Mutational analysis of a minibinder against acyl carrier protein

The target is acyl carrier protein: MASQLDFKELQELSAEILGIDPEQVQMDKSFQRDLAADSLDLVELIAAIEDKYDVELPDEELEKMKTIADLWKFLEQKTAERLEA

The starting minibinder is: MPSPEEKREEMIEILEEAIRVGGKSVRKFARLAIKVLEENPDSDDPEGVREFLERIVDRIEENGKEVGKLARELREILN

The predicted pose of the binder on its target:
Amino acid sequence: MASQLDFKELQELSAEILGIDPEQVQMDKSFQRDLAADSLDLVELIAAIEDKYDVELPDEELEKMKTIADLWKFLEQKTAERLEA
Amino acid sequence: MPSPEEKREEMIEILEEAIRVGGKSVRKFARLAIKVLEENPDSDDPEGVREFLERIVDRIEENGKEVGKLARELREILN
Repeated sequence: MASQLDFKELQELSAEILGIDPEQVQMDKSFQRDLAADSLDLVELIAAIEDKYDVELPDEELEKMKTIADLWKFLEQKTAERLEA
Repeated sequence: MPSPEEKREEMIEILEEAIRVGGKSVRKFARLAIKVLEENPDSDDPEGVREFLERIVDRIEENGKEVGKLARELREILN
């Protein structure tokens, strides 16, 4: 199973979990400031991401994660590592 | 009659078991609950903390049928 990472899929998943319009999910948006996500909302999103992409995001990295771009970069890194194996 | 501190410690023990038994999603929610308990040991708004913890316990139960008993135990302590 070699799925390529697709930002539109991330947008749609994030929008579904956060209850917002997918167009609001853009790279420069902050989870807390721009998307109004509280701590439970963020954990729900990350849990869904971990399941969908079969990755693990350590709590240490979660605490540093402020924007959609942060999440995207993490996914790009994990996906690139997997495809190179 | 257990003290608030004893209830908090008991809840943390149950949440740690949920982490050992549960899947990825359960572990994330359980760790959030532990963080909430550790950061709010003598909250000025204990009902607000209880309500937030109940929301987290709901997510634990929804994401892992294998931890249903643990979720019920947590609810009993919260009530």

All structures and changes in binding described here are computed predictions, with none measured in the laboratory.

The first mutation, p.Lys28Tyr, replaces a lysine in binder helix 2 that forms salt bridges with target Glu50 and Asp59 and a hydrogen bond to the backbone of Leu57. The mutant is predicted to bind far less avidly than the starting design. It cannot be placed reliably on the target, possibly because a bulky ring does not fit where the flexible lysine lies.

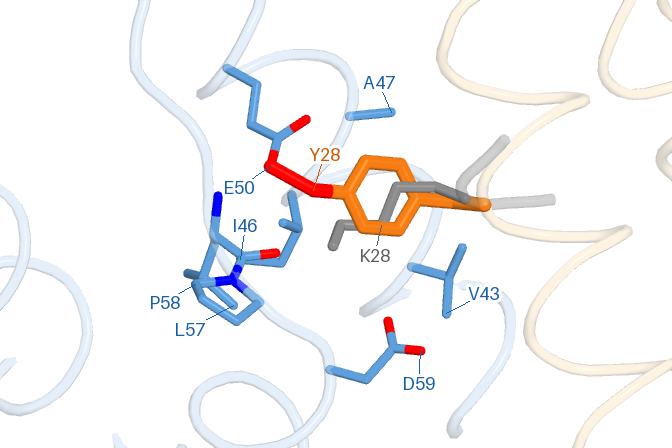
Mutation p.Lys28Tyr, with the old side chain gray, the new one orange, and target residues including Glu50, Leu57 and Asp59 blue. Each close-up shows one of several predicted models, with close polar atoms joined by dashes; the description keeps to bonds found in a majority of the models.

The next variant combines p.Lys28Gln, p.Phe29Ile and p.Arg31Phe in helix 2. Besides the same lysine, it replaces a ring resting on target Leu40, Val43 and Glu44, and an arginine paired with target Asp59. Predicted binding is severely impaired, and no dependable arrangement emerges. Losing positive charge and aromatic surface together is a plausible cause, but the effects cannot be separated.

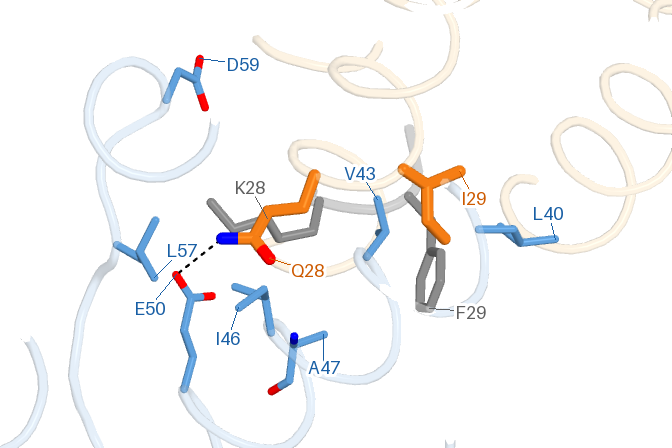
Mutations p.Lys28Gln and p.Phe29Ile near target Leu40, Val43, Glu50 and Asp59.

Mutation p.Arg31Ile alone removes the arginine's salt bridge with target Asp59. The modelled complex stays about as stable as before, and the starting design is retained. Isoleucine only grazes Asp59, while binder Lys28 gains contact with target Ile46, suggesting that this bridge is dispensable or its loss is offset.

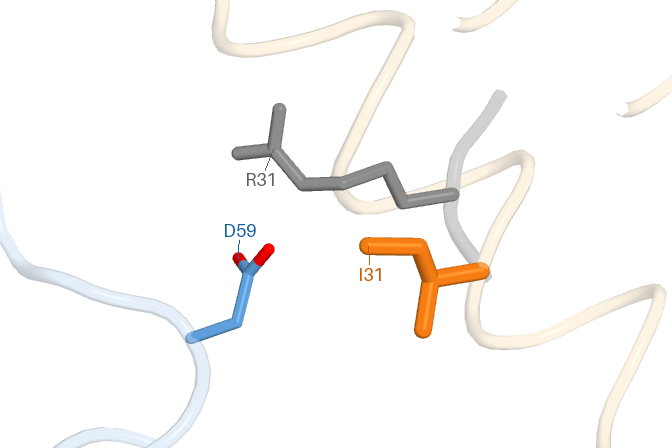
Mutation p.Arg31Ile beside target Asp59.

Further along helix 2, p.Lys35Ser shortens a side chain that pairs with target Glu63. The computed change in binding is negligible, and the mutation is not kept. Serine makes no lasting contact with the target, so the original charge pair probably contributes little.

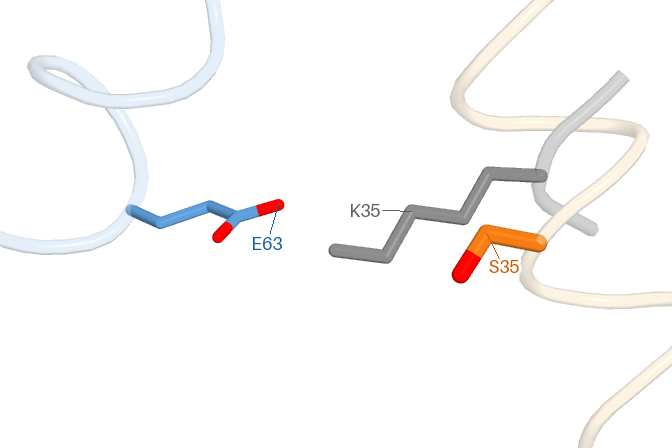
Mutation p.Lys35Ser beside target Glu63.

Mutation p.Lys28Leu puts a nonpolar side chain in place of the lysine bonded to target Glu50, Asp59 and Leu57. The prediction is that it does little to binding, so the starting design stands. Leucine settles against target Ile46 and Ala47. This hydrophobic contact may compensate for the lost polar bonds in a way that the larger tyrosine cannot.

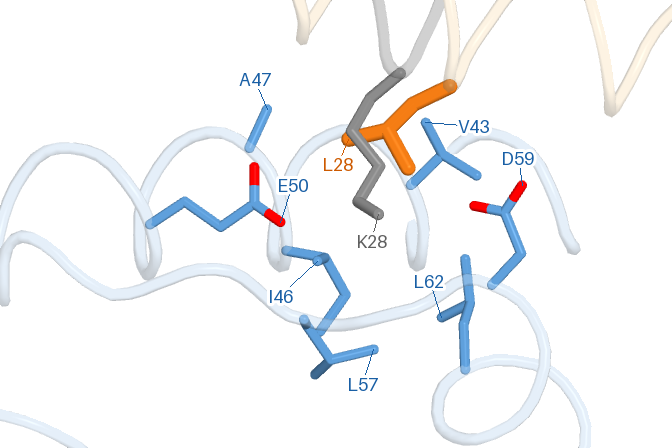
Mutation p.Lys28Leu near target Ile46, Ala47, Glu50 and Asp59.

Mutation p.Leu32Phe enlarges a helix 2 residue lying against target Ser39 and Leu40. The mutant is expected to bind more avidly than the starting design and becomes the best design so far. Phenylalanine keeps those contacts and reaches target Val43, while binder Lys28 gains contact with target Ile46. The broader ring probably covers this nonpolar patch more fully.

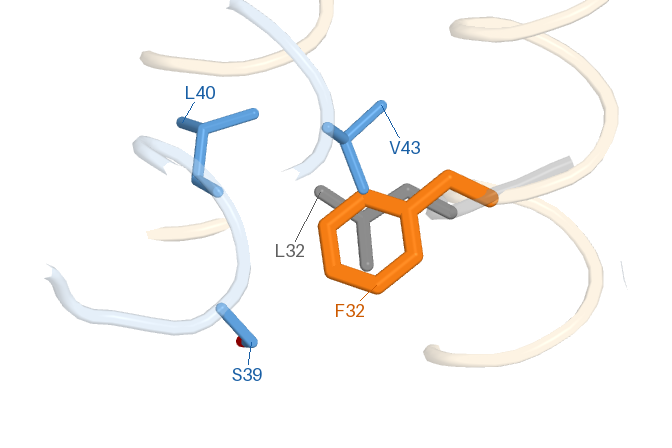
Mutation p.Leu32Phe with target Ser39, Leu40 and Val43.

On this background, p.Lys28Asn replaces a lysine that runs along target Val43, Ile46, Ala47 and Glu50 while making its polar bonds. Predicted binding is greatly impaired, and the binder's position becomes uncertain. Asparagine is short and polar, so it likely supplies neither the reach of lysine nor the hydrophobic surface of leucine.

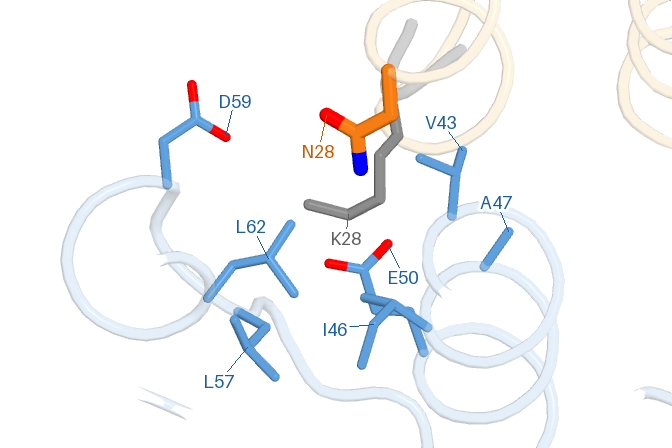
Mutation p.Lys28Asn near target Val43, Ile46, Ala47, Glu50 and Asp59.

In binder helix 3, p.Arg55Leu replaces an arginine that forms salt bridges with target Asp38 and Asp41 and leans on Leu40. Owing to this mutation, the modelled complex weakens. Leucine scarcely reaches target Leu40, and binder Ile56 loses its contact there too. The site appears to favor a long side chain that can pass the target leucine and bring a positive charge to the aspartates.

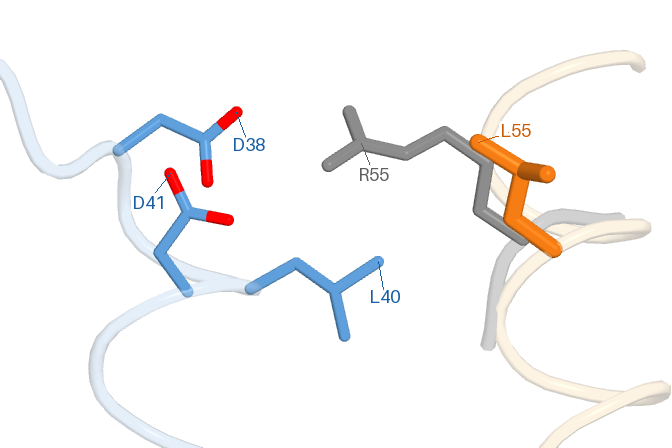
Mutation p.Arg55Leu with target Asp38, Leu40 and Asp41.

One helical turn away, p.Arg59Tyr replaces an arginine that lies against target Glu44 and pairs with its charge. The computed change is a large decrease in binding. Tyrosine still touches Glu44 but cannot form the salt bridge, which suggests that charge matters more here than contact alone.

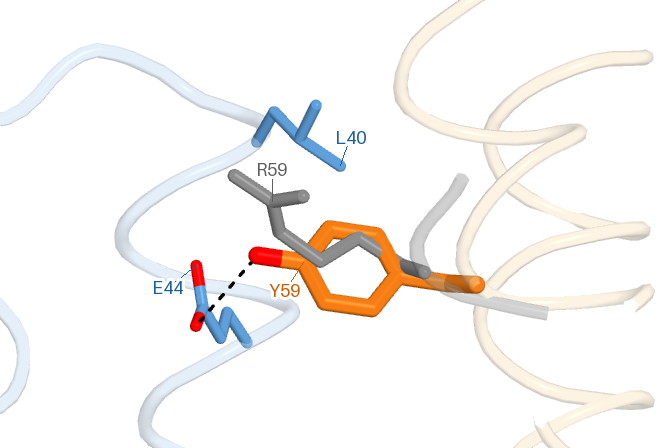
Mutation p.Arg59Tyr with target Leu40 and Glu44.

Mutations p.Phe32Tyr, p.Phe52His and p.Arg55Ile together alter side chains surrounding target Leu40, including the arginine paired with target Asp38 and Asp41. The prediction is that they sharply reduce binding. Each new residue still touches Leu40, but the arginine's salt bridges are gone, binder Ile56 leaves Leu40, and binder Lys28 no longer rests against target Glu50. The lost charge may contribute, as with p.Arg55Leu, and so may the more polar rings around a hydrophobic residue.

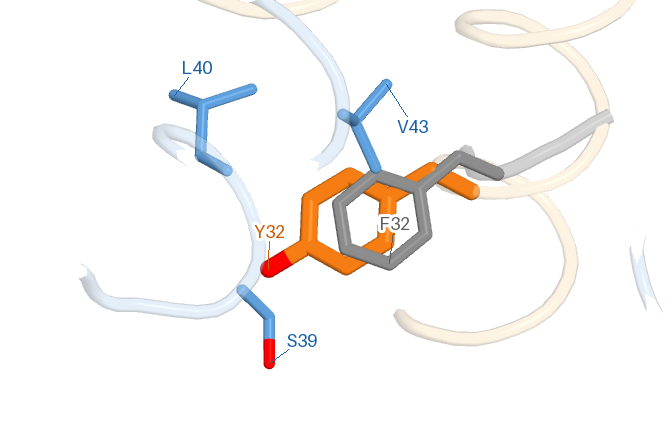
Mutation p.Phe32Tyr with target Ser39, Leu40 and Val43.

Mutation p.Phe29Gly removes the helix 2 ring that spans target Leu40, Val43, Glu44 and Ala47. The mutant is predicted to bind much less avidly than the best design so far, and its placement is unresolved. Glycine probably leaves a gap in the middle of the interface and may also loosen the helix.

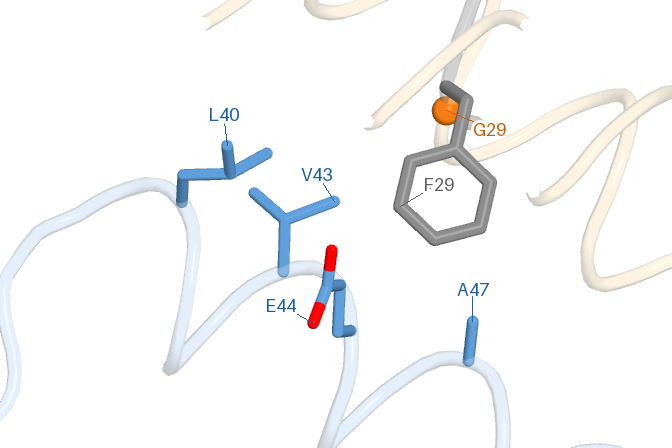
Mutation p.Phe29Gly with target Leu40, Val43, Glu44 and Ala47.

Another variant combines p.Lys24Arg, p.Pro41Ala and p.Lys65Pro. Binder Lys24, in helix 2, rests on target Glu50, hydrogen bonds to the backbone of Glu50 and Val55, and pairs with Asp54; the other positions lie in loops without persistent target contact. Predicted binding is improved, and all three mutations are carried forward. Arginine makes the same contacts as lysine and the loop residues remain uninvolved, so the contacts do not explain the gain or show which mutation produces it.

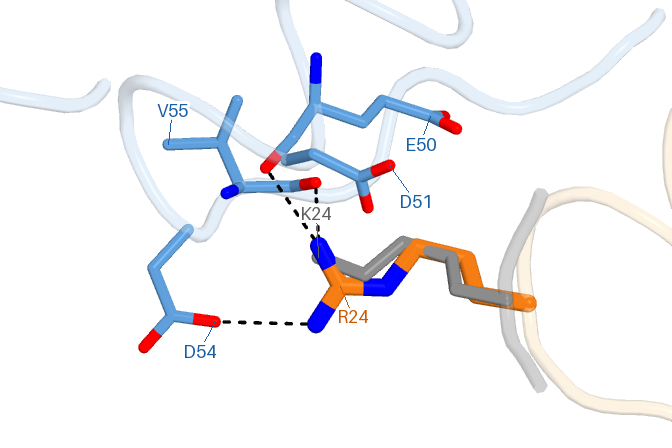
Mutation p.Lys24Arg with target Glu50, Asp51, Asp54 and Val55.

Mutations p.Phe29Gly, p.Phe32Arg and p.Arg59Asn replace the rings over target Leu40 and Val43 and the arginine paired with target Glu44. With these changes, the modelled complex weakens greatly and has no trustworthy geometry. The earlier result for p.Phe29Gly suggests that it could suffice, although a charge over the nonpolar patch and a lost salt bridge may add to the cost.

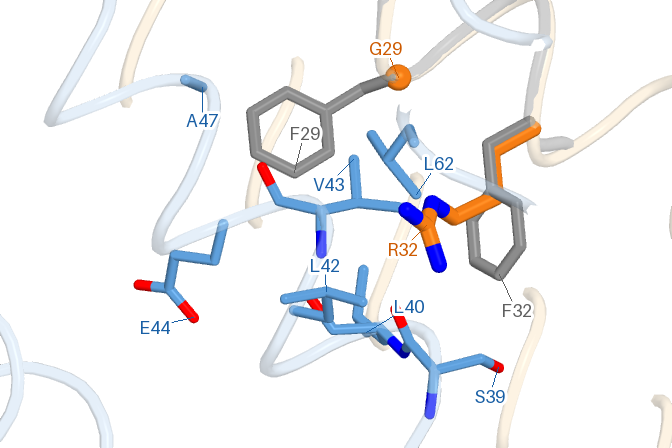
Mutations p.Phe29Gly and p.Phe32Arg, overlaid on the earlier design's pose, near target Leu40, Val43 and Glu44.

Mutation p.Phe32Leu restores the original residue where the ring covers target Ser39, Leu40 and Val43. The computed change is a decrease in binding, so phenylalanine stays. Leucine touches the same residues here, but binder Ser25 loses its hydrogen bond to target Asp51, and binder Lys35 its salt bridge with target Glu63. The ring may therefore help seat helix 2 along its length.

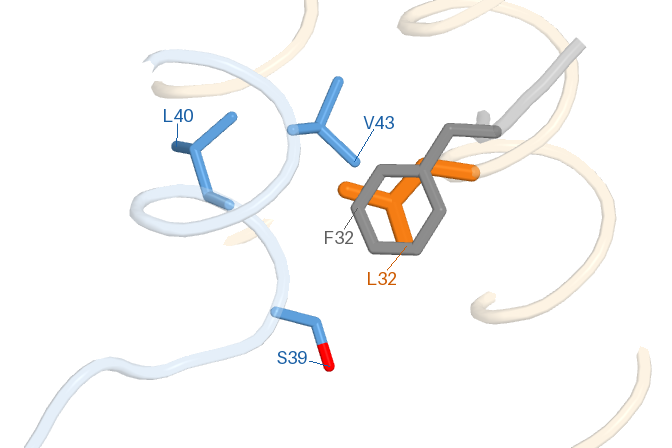
Mutation p.Phe32Leu with target Ser39, Leu40 and Val43.

Mutation p.Arg31Glu reverses the charge of the residue paired with target Asp59. It is predicted to reduce binding. Glutamate sits close to that aspartate, which also loses its bridge to binder Lys28, while binder Arg24 loses its packing against target Glu50 and its bond to Val55. Because neutral isoleucine is tolerated here, repulsion is a likelier cause than the missing arginine.

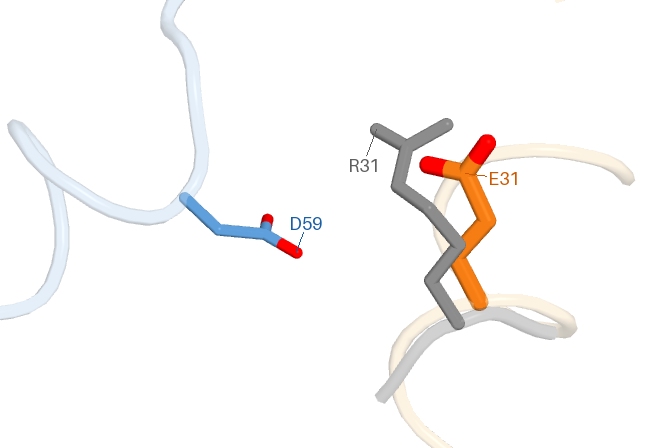
Mutation p.Arg31Glu beside target Asp59.

In helix 3, p.Phe52Gln, p.Arg55Phe and p.Ile56Asn replace residues that all touch target Leu40, with the arginine also bridging to Asp38 and Asp41. The mutant is expected to bind far less avidly than the best design so far. Its contacts cannot be assigned with confidence. Polar side chains probably cover Leu40 poorly, and phenylalanine cannot pair with the aspartates, but the individual contributions are unknown.

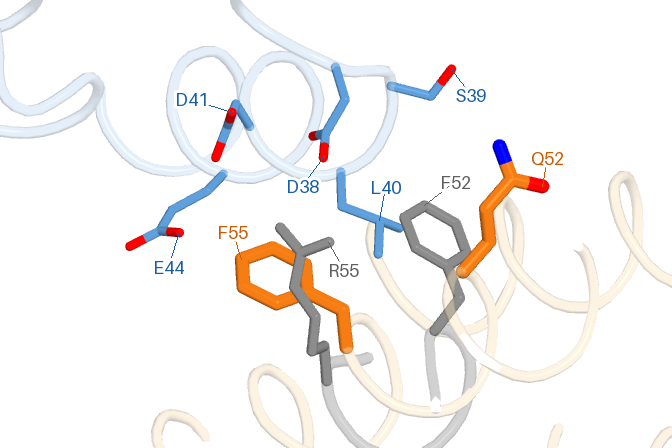
Mutations p.Arg55Phe and p.Phe52Gln near target Asp38, Leu40 and Asp41.

At the binder's amino terminus, p.Met1Ser changes a residue with no stable target contact. Predicted binding is improved, and this variant becomes the best design so far. Serine does not engage the target either. Binder Lys28 gains contact with target Ala47, but the contacts offer no clear link between that shift and the mutation.

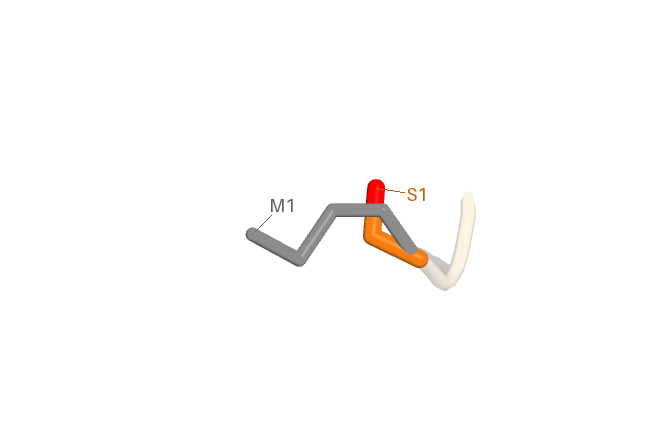
Mutation p.Met1Ser, with no target residue near enough to be drawn.

Mutations p.Arg24His, p.Phe32Ser and p.Arg55Asp replace, respectively, the arginine bonded to target Glu50, Asp54 and Val55, the ring over target Ser39, Leu40 and Val43, and the arginine paired with target Asp38 and Asp41. Together they weaken the modelled complex severely, leaving no well-defined binding mode. Plausible contributors are histidine's shorter reach, serine's small polar surface and an acid facing other acids.

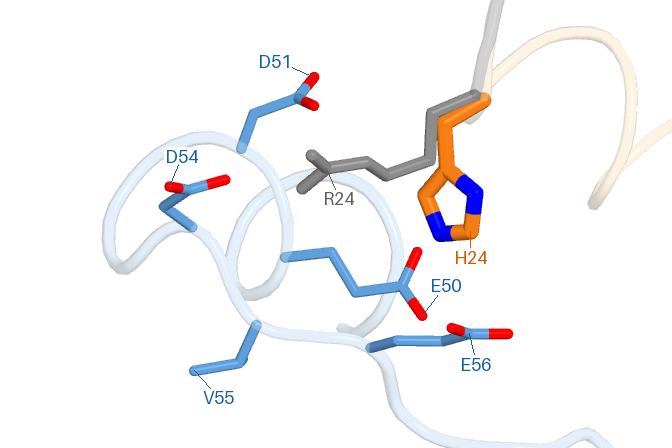
Mutation p.Arg24His, overlaid on the earlier design's pose, near target Glu50, Asp54 and Val55.

Mutation p.Phe29Pro replaces the ring lying across target Leu40, Val43, Glu44 and Ala47. The computed change is a large decrease in binding. Proline touches only Val43, and binder Ser25 loses its bond to target Asp51, although binder Arg24 gains packing against target Asp54. As with glycine, lost hydrophobic surface and a disturbed helix are both likely.

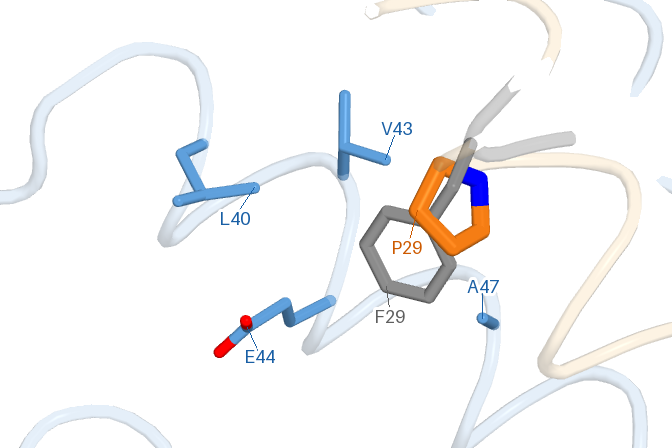
Mutation p.Phe29Pro with target Leu40, Val43, Glu44 and Ala47.

The best design overall carries p.Met1Ser, p.Lys24Arg, p.Leu32Phe, p.Pro41Ala and p.Lys65Pro. Its interface is modelled with confidence, and it is predicted to bind far better than the starting design.

Its sequence is: SPSPEEKREEMIEILEEAIRVGGRSVRKFARFAIKVLEENADSDDPEGVREFLERIVDRIEENGPEVGKLARELREILN

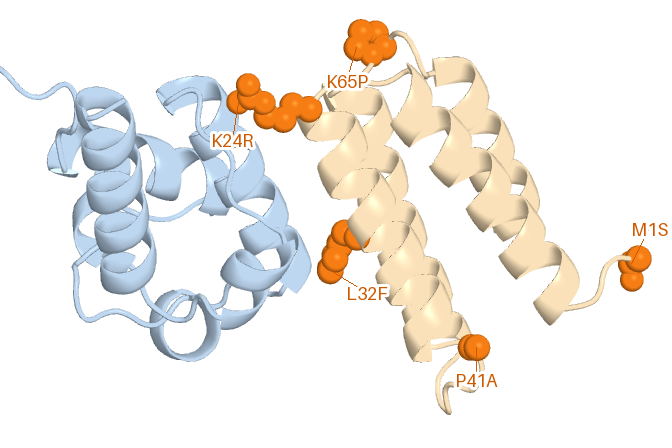
The final complex, with the target pale blue, the binder pale orange, and side chains that differ from the start as orange spheres.

Against this target, the predictions favor a hydrophobic center bordered by positive charge. Binder Phe29 and Phe32 cover the patch around target Leu40 and Val43, with phenylalanine preferred over leucine at position 32. Binder Phe52 and Ile56 complete the cover on Leu40, though they are tested only in combinations. At the border, the predictions favor arginine at binder position 55, facing target Asp38 and Asp41, and at position 59, facing target Glu44. Binder position 28 suits lysine or leucine, apparently because either offers an aliphatic chain to target Ile46 and Ala47.

Binder Arg24 and Ser25 add polar bonds along the target stretch from Glu50 to Val55, while binder Arg31 and Lys35 can each lose their charge at little predicted cost. The predictions disfavor glycine or proline at binder position 29, tyrosine or asparagine at 28, an acid at 31, and the neutral replacements tried at 55 and 59. Combinations that put more polar side chains around target Leu40 are also predicted to bind poorly.